The site to be covered on FabZ, a bacterial 3-hydroxyacyl-[acyl-carrier-protein] dehydratase, is largely hydrophobic but chemically uneven. Aromatic rings and prolines sit on loops beside a helix and a strand edge, with charged side chains and backbone polar groups among them. A binder has to bury the greasy surface without leaving those polar groups stranded.

The target sequence is: MLDSAAIRRTIPHRAPFLLVDQILELEPSKRILGTRDVRMDDPWLSGHFPGFPVMPGVLIVEALAQTAAVLMMYDQDMPGKFPFFAGIDKARFRRPVVPGDRLHLELTVLKQRPGSSKLQGVARVGDDVAAQAEMLAVLRQAD

The starting design, a 64-residue helical minibinder, is: MKYSEKEKKLLELLFTGNPDLEEAEKILEFIKRKAKESGDKRKYEVIIRALKAFIEMLKESENR

Modelled complex:
Amino acid sequence: MLDSAAIRRTIPHRAPFLLVDQILELEPSKRILGTRDVRMDDPWLSGHFPGFPVMPGVLIVEALAQTAAVLMMYDQDMPGKFPFFAGIDKARFRRPVVPGDRLHLELTVLKQRPGSSKLQGVARVGDDVAAQAEMLAVLRQAD
Amino acid sequence: MKYSEKEKKLLELLFTGNPDLEEAEKILEFIKRKAKESGDKRKYEVIIRALKAFIEMLKESENR
Repeated sequence: MLDSAAIRRTIPHRAPFLLVDQILELEPSKRILGTRDVRMDDPWLSGHFPGFPVMPGVLIVEALAQTAAVLMMYDQDMPGKFPFFAGIDKARFRRPVVPGDRLHLELTVLKQRPGSSKLQGVARVGDDVAAQAEMLAVLRQAD
Repeated sequence: MKYSEKEKKLLELLFTGNPDLEEAEKILEFIKRKAKESGDKRKYEVIIRALKAFIEMLKESENR
């Protein structure tokens, strides 16, 4: 289990663009499960978009991506390398995610190669799949 | 509210839909315009960054 401080030691994302709150389960090179509590005061919520009190699907994808990056970077010493998400396939946003929901962000490695991973991402609220996608993550040298 | 019917469709796609690449690009340009008109750019920054990342992932997948 990783708390917010451990996540910030693992990936460079910071508020307001840090979208994963904690890691519940982490199996190196295999699987990660994180969480995100969706809050009324999140900056992308309805104060700017009246009638849409909903977390946009692209932010759910970003939360999945950040959770995947934790899996890839955890306990690794790879100076100057960063996860780059170089593809998404079969993206589906299945139901709205609203304030008060807790997202469970699960990434499962489908195929692992040196410096890259293909992952199945699934975001759930309770028993409901809210979003899913296959994602390609590539570790690249910062230029 | 203030949104045209076209703008409402873009918001529905962003918040509840499954936008393809062309749609996502239209949504990004719409949100950028709203951010420029807004006095609170901070709240748009997160969604703009996520849209750009999503669009880049879609582009990379279509080129494969």

All structures and outcomes here come from a structural model, so they are plausible predictions that no measurement has verified. Each step mutates the reference, meaning the best binder so far.

## Step 1: Glu12Gln and Asp40Val

Binder Glu12, in helix 1, lies against target Phe52, while Asp40, in a loop, only grazes target His48. Together, Glu12Gln and Asp40Val make for a worse predicted binder. Neither new side chain keeps a steady contact, and binder Asn18 loses its hydrogen bond to the backbone of target Phe93. Either mutation could be responsible.

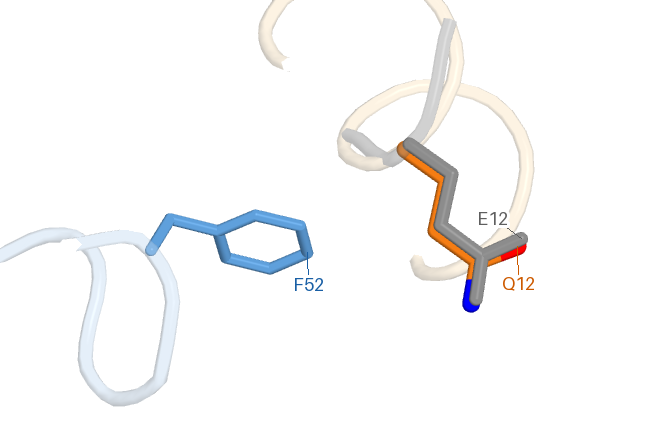
Glu12Gln beside target Phe52, with the old side chain gray, the new one orange and target residues blue. Dashes in these pictures mark polar contacts in a single prediction; the description keeps to bonds found in a majority of the models.

## Step 2: Lys43Arg and Val46Ala

In binder helix 3, Lys43 rests on target His48, and Val46 nestles among target Pro16, Phe17, Trp44 and Leu59. The variant with Lys43Arg and Val46Ala is predicted to underperform the reference badly. Arg43 adds hydrogen bonds to target Ser46 and His48, but Ala46 retains only Trp44, and binder Asn18 and Phe54 lose interactions with target Phe93. Lost hydrophobic packing probably outweighs the new bonds.

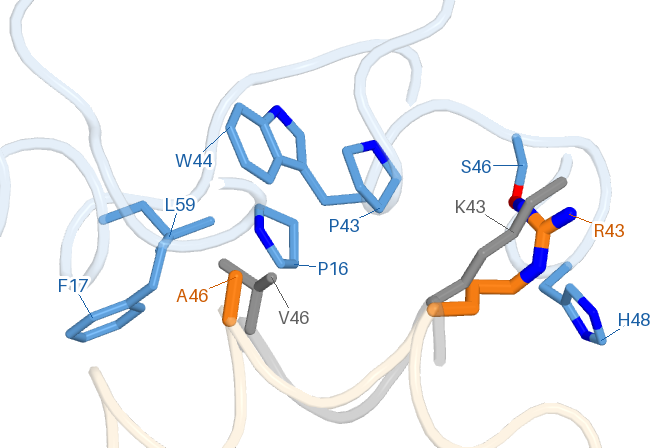
Val46Ala and Lys43Arg with target Pro16, Phe17, Trp44, Ser46, His48 and Leu59.

## Step 3: Glu60Leu

Binder Glu60, late in helix 3, touches Ala86 on a target strand. With Glu60Leu introduced, predicted affinity rises, and this variant becomes the reference. Leucine keeps Ala86 and also reaches target Phe84. This nonpolar patch likely suits a hydrocarbon side chain better than a carboxylate, which is costly to strip of water.

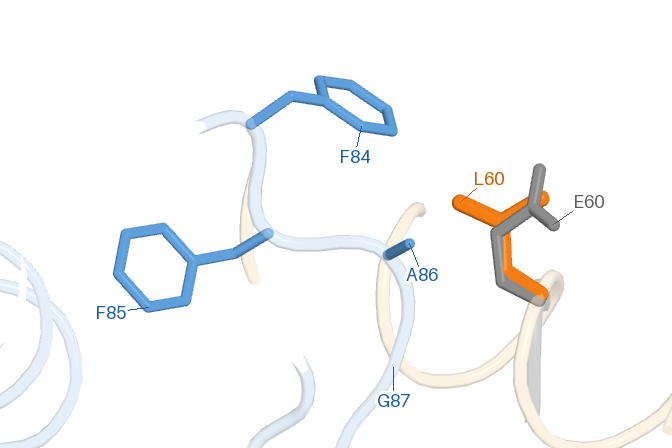
Glu60Leu against target Phe84, Phe85, Ala86 and Gly87.

## Step 4: Phe54Met

Binder Phe54, midway along helix 3, sits among target Val58, Val61, Ile88 and Phe93. Between the reference and the Phe54Met variant, the better predicted binder is the reference, by far. Methionine keeps the aliphatic partners but misses Phe93, while binder Asn18 leaves target Arg92 and shifts its hydrogen bond to the backbone of target Ala91. A flexible chain seems to fill this pocket less well than a ring.

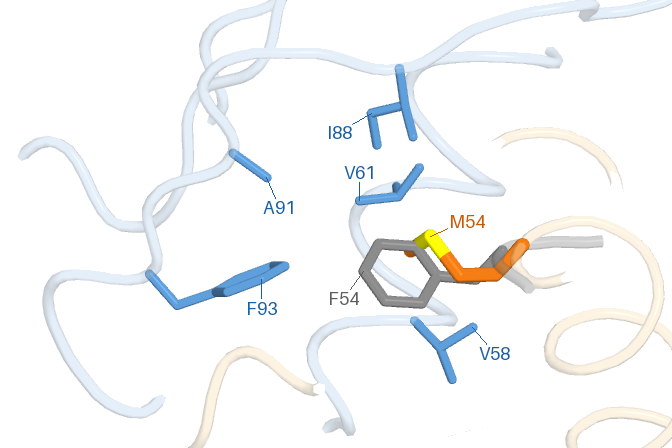
Phe54Met among target Val58, Val61, Ile88, Ala91 and Phe93.

## Step 5: Leu11His

Binder Leu11, in helix 1, meets target Phe49 and Phe52. Leu11His makes for a worse binder in the model. Histidine touches both rings, but the surroundings rearrange: binder Leu14 and Gly17 gain backbone hydrogen bonds, while Asn18 leaves target Phe93 and Ile31 leaves Phe49. The polar imidazole is probably a poorer partner for this aromatic pair.

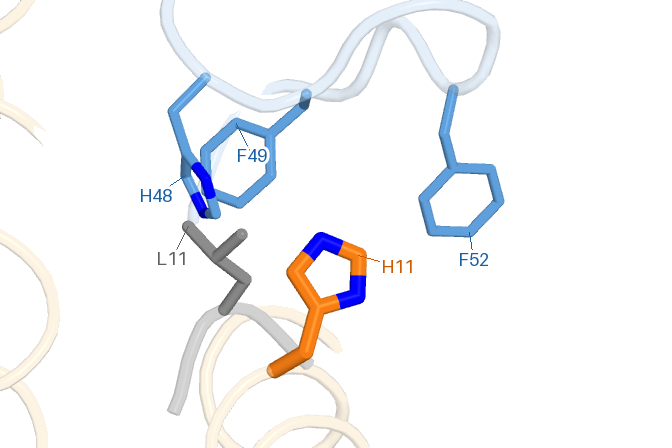
Leu11His near target His48, Phe49 and Phe52.

## Step 6: Glu12Asp and Ala50Lys

Binder Glu12 lies on target Phe52, and Ala50, in helix 3, sits against target Val58 and Leu59. The Glu12Asp and Ala50Lys variant falls far short of the reference in prediction. The model cannot place it with confidence, so its contacts are unreadable. A long, charged lysine in alanine's hydrophobic niche is the likelier culprit, though the pair is not separated.

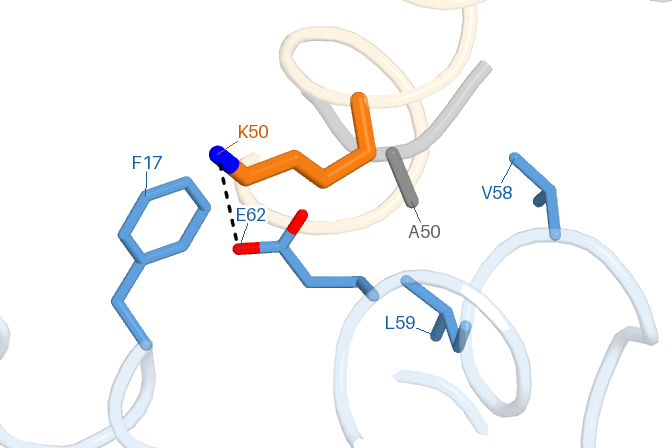
Ala50Lys with target Phe17, Val58, Leu59 and Glu62.

## Step 7: Tyr3Trp

Tyr3, near the binder's N-terminus, hydrogen-bonds to the backbone of target His48. With Tyr3Trp, predicted affinity holds steady, and the reference stays. Tryptophan gives up that bond and leans on target Phe49, apparently an even trade.

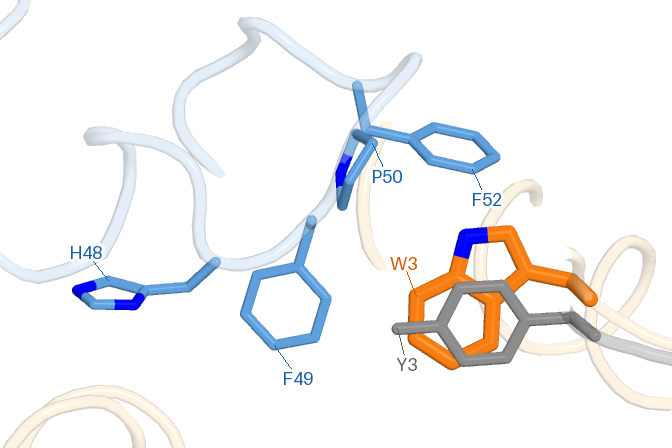
Tyr3Trp beside target His48, Phe49, Pro50 and Phe52.

## Step 8: Glu12Asn and Asn18His

Binder Glu12 contacts target Phe52, while Asn18, in the loop after helix 1, touches target Arg92 and Phe93 and bonds to the latter's backbone. Set against the variant with Glu12Asn and Asn18His, the reference is much the better predicted binder. Both new residues keep those interactions; elsewhere, binder Ile47 loses target Phe49 and Met57 gains target Met135. The contacts do not explain so large a drop.

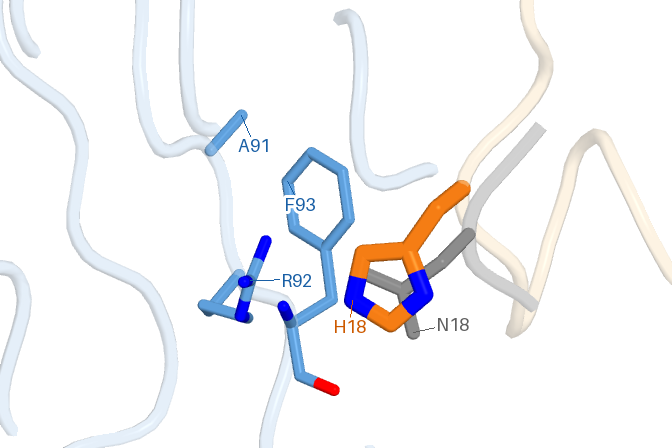
Asn18His with target Ala91, Arg92 and Phe93.

## Step 9: Phe54Trp

Binder Phe54 occupies the pocket formed by target Val58, Val61, Ile88 and Phe93. Phe54Trp leaves predicted binding essentially unchanged and is not kept. The indole preserves these contacts and adds target Ala91. Binder Asn18 shifts just as it does with methionine, which suggests that step 4 suffers from the missing ring rather than from that shift.

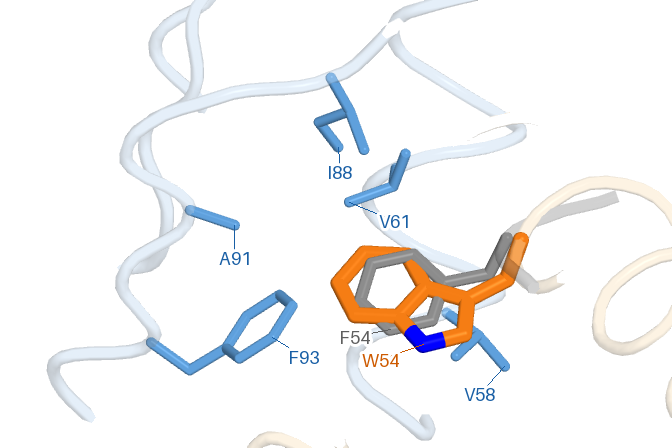
Phe54Trp among target Val58, Val61, Ile88, Ala91 and Phe93.

## Step 10: Leu11Tyr and Leu51Gln

Binder Leu11 spans target Phe49 and Phe52, and Leu51, in helix 3, covers target Val58. The Leu11Tyr and Leu51Gln variant underperforms the reference in the model. Tyr11 holds only Phe49, Gln51 hardly reaches Val58, and binder Leu14 and Phe15 slip off target Pro56 toward other partners. Added bulk at 11 and polarity at 51 could each loosen the fit.

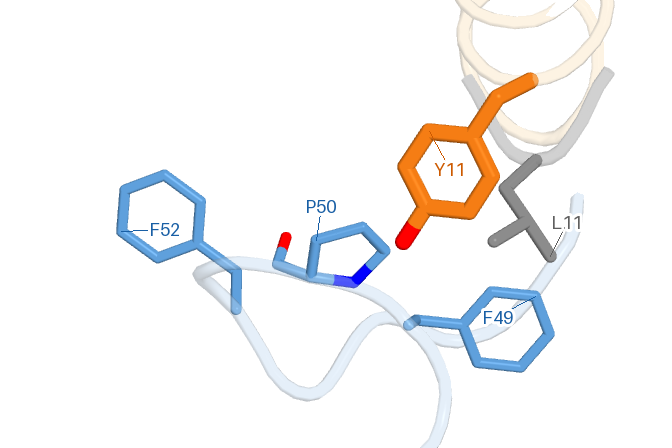
Leu11Tyr near target Phe49, Pro50 and Phe52.

## Step 11: Leu14Thr

Binder Leu14, toward the end of helix 1, rests on target Pro56. With Leu14Thr, predicted affinity falls sharply. Thr14 loses the proline and makes a backbone hydrogen bond with target Gly57; binder Phe15 also leaves Pro56, and Leu11 leaves target Phe52. Leucine's hydrophobic reach seems to seat this helix in a way that new backbone bonds cannot replace.

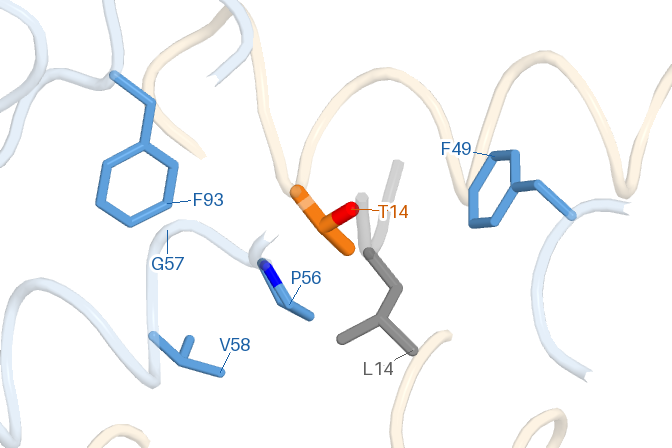
Leu14Thr with target Phe49, Pro56, Gly57, Val58 and Phe93.

## Step 12: Phe15Tyr and Leu51Tyr

Binder Phe15, in helix 1, contacts target Phe49, Phe52, Val54 and Pro56, while Leu51 touches target Val58. Of the reference and the Phe15Tyr and Leu51Tyr variant, the model prefers the reference. Tyr15 exchanges Phe49 and Pro56 for target Pro96, Tyr51 stays on Val58, and binder Asn18 lets go of target Phe93. Either larger side chain may push the binder out of register.

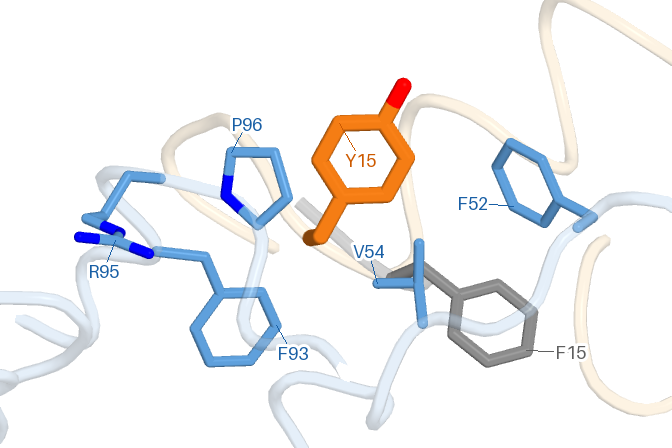
Phe15Tyr, with the old binder laid onto the new pose, near target Phe52, Val54 and Pro96.

## Step 13: Lys43Asn

Binder Lys43 lies along target His48. Lys43Asn makes for a binder of about equal predicted strength, and lysine stays. Asparagine keeps the contact and adds a hydrogen bond to His48, so the positive charge appears dispensable and the extra bond worth little.

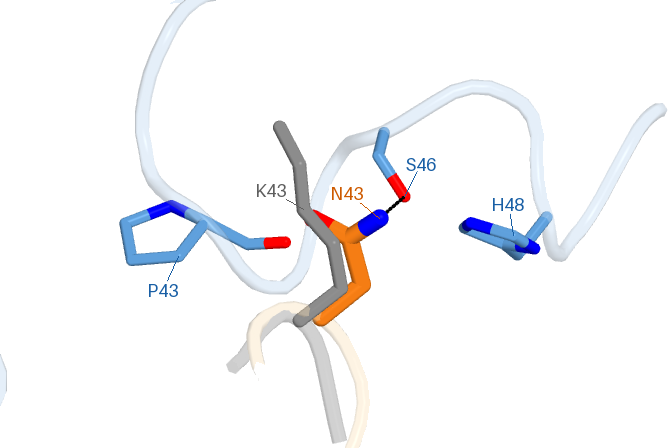
Lys43Asn near target Pro43, Ser46 and His48.

## Step 14: Leu58Ile

Binder Leu58, in helix 3, meets target Ile88. The Leu58Ile variant matches the reference in prediction and does not replace it. Isoleucine only brushes Ile88, and binder Asn18 loses target Arg92, suggesting that neither contact bears much load.

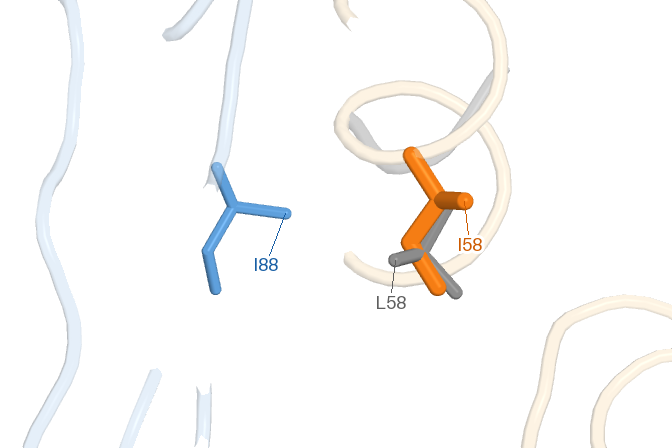
Leu58Ile beside target Ile88.

## Step 15: Lys52Glu

Binder Lys52, in helix 3, has no lasting contact with the target. With Lys52Glu, predicted affinity stays level, so the reference stands. Glutamate is equally detached, although binder Glu45 now touches target Phe17. The charge reversal is probably tolerated because it lies outside the interface.

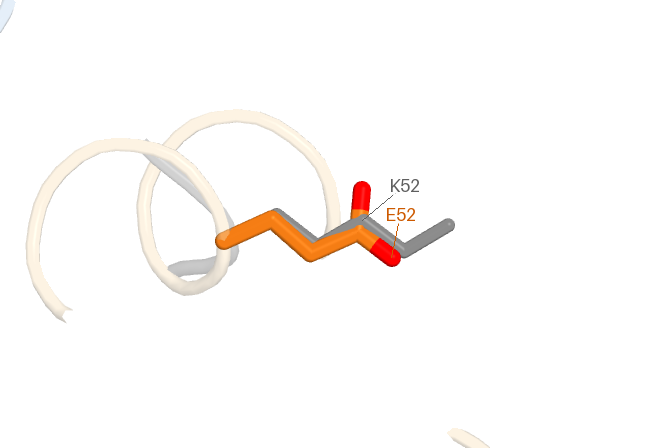
Lys52Glu, with no target residue close enough to draw.

## Step 16: Phe54Thr

Binder Phe54 reaches across target Val58, Val61, Ile88 and Phe93. Between the reference and Phe54Thr, the reference is by far the better predicted binder. Threonine retains only Val58, presumably leaving the pocket underfilled. Taken with methionine and tryptophan, this points to a need for a large aromatic side chain.

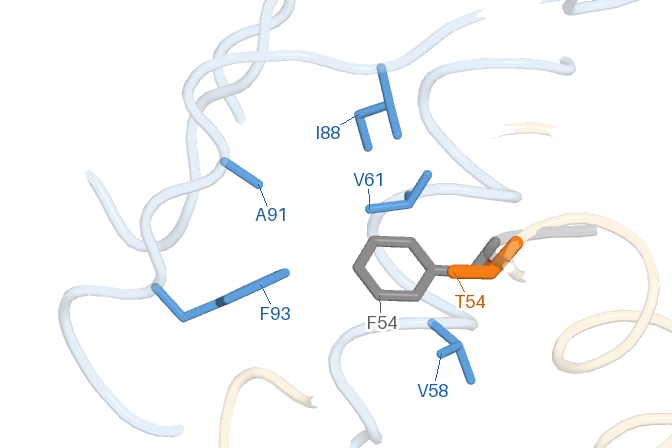
Phe54Thr among target Val58, Val61, Ile88, Ala91 and Phe93.

## Step 17: Lys34Leu and Ala53His

Binder Lys34, in helix 2, makes no steady target contact, and Ala53, in helix 3, just grazes target Glu62. Lys34Leu and Ala53His make for a better predicted binder, which becomes the reference. Leu34 joins the packing around target Phe49, His53 hydrogen-bonds to Glu62 and lies on target Phe85, and binder Phe54 gains target Ala91. Histidine plausibly suits a spot where an acid adjoins a ring, but the gain cannot be assigned to either mutation alone.

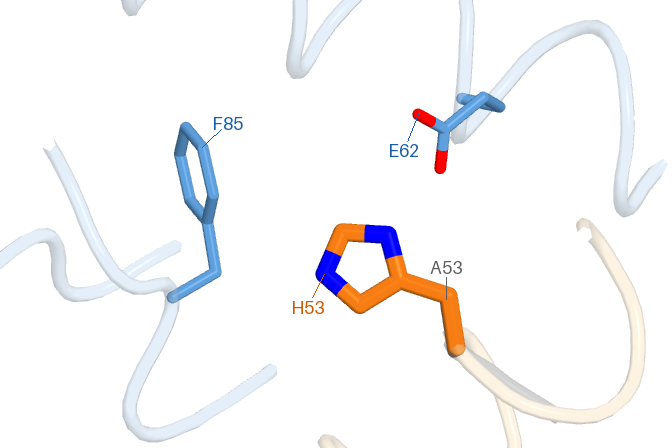
Ala53His with target Glu62 and Phe85.

## Step 18: Val46Tyr and Ala50Met

Binder Val46 sits among target Pro16, Phe17, Pro43, Trp44 and Leu59, and Ala50 against target Val58 and Leu59. The Val46Tyr and Ala50Met variant is predicted to underperform the reference by a wide margin. Tyr46 keeps its partners and bonds to the Pro16 backbone, while Met50 trades Val58 for target Phe17 and Glu62. However, binder Tyr3 and Tyr44 lose interactions with target His48, and Leu51 loses Val58. The added bulk may prop helix 3 away from the surface.

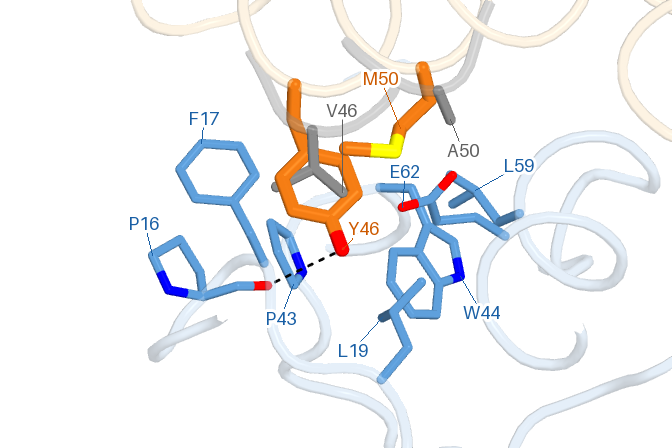
Val46Tyr and Ala50Met with target Pro16, Phe17, Trp44, Leu59 and Glu62.

## What the target wants

The best design carries Lys34Leu, Ala53His and Glu60Leu, and is predicted to bind far better than the start, with a confidently modelled interface.

Its sequence is: MKYSEKEKKLLELLFTGNPDLEEAEKILEFIKRLAKESGDKRKYEVIIRALKHFIEMLKLSENR

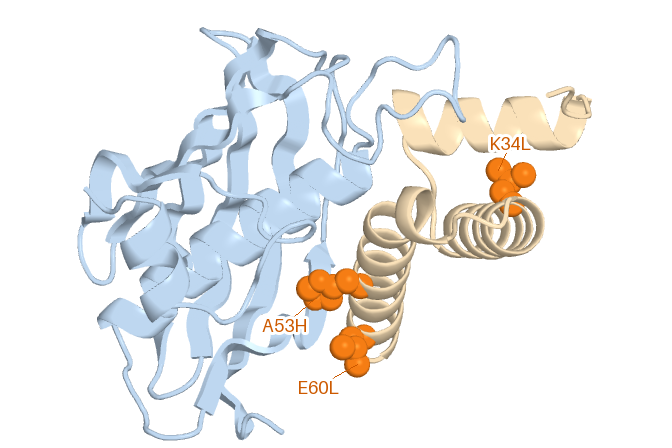
The final complex, with the target pale blue, the binder pale orange and the side chains that differ from the start as orange spheres.

The predictions favor a closely fitted hydrophobic face. Binder position 54 needs an aromatic ring, phenylalanine or tryptophan, for the pocket between target Val58 and Phe93. Leucines at 11 and 14, with Phe15, suit target Phe49, Phe52 and Pro56. Val46 and Ala50 appear to be the right size near target Leu59, and Leu51 suits target Val58, although this evidence comes from paired mutations.

Around that core, the predictions favor leucine at 60 over target Phe84 and Ala86, and the combination of Leu34 on target Phe49 with His53 beside target Glu62 and Phe85. Binder positions 3, 43, 52 and 58 tolerate the replacements tried, whereas Glu12 and Asn18 are safest left alone. The model argues against small or polar replacements in the core, against added bulk or charge around positions 46 and 50, and against giving up packing for an extra hydrogen bond.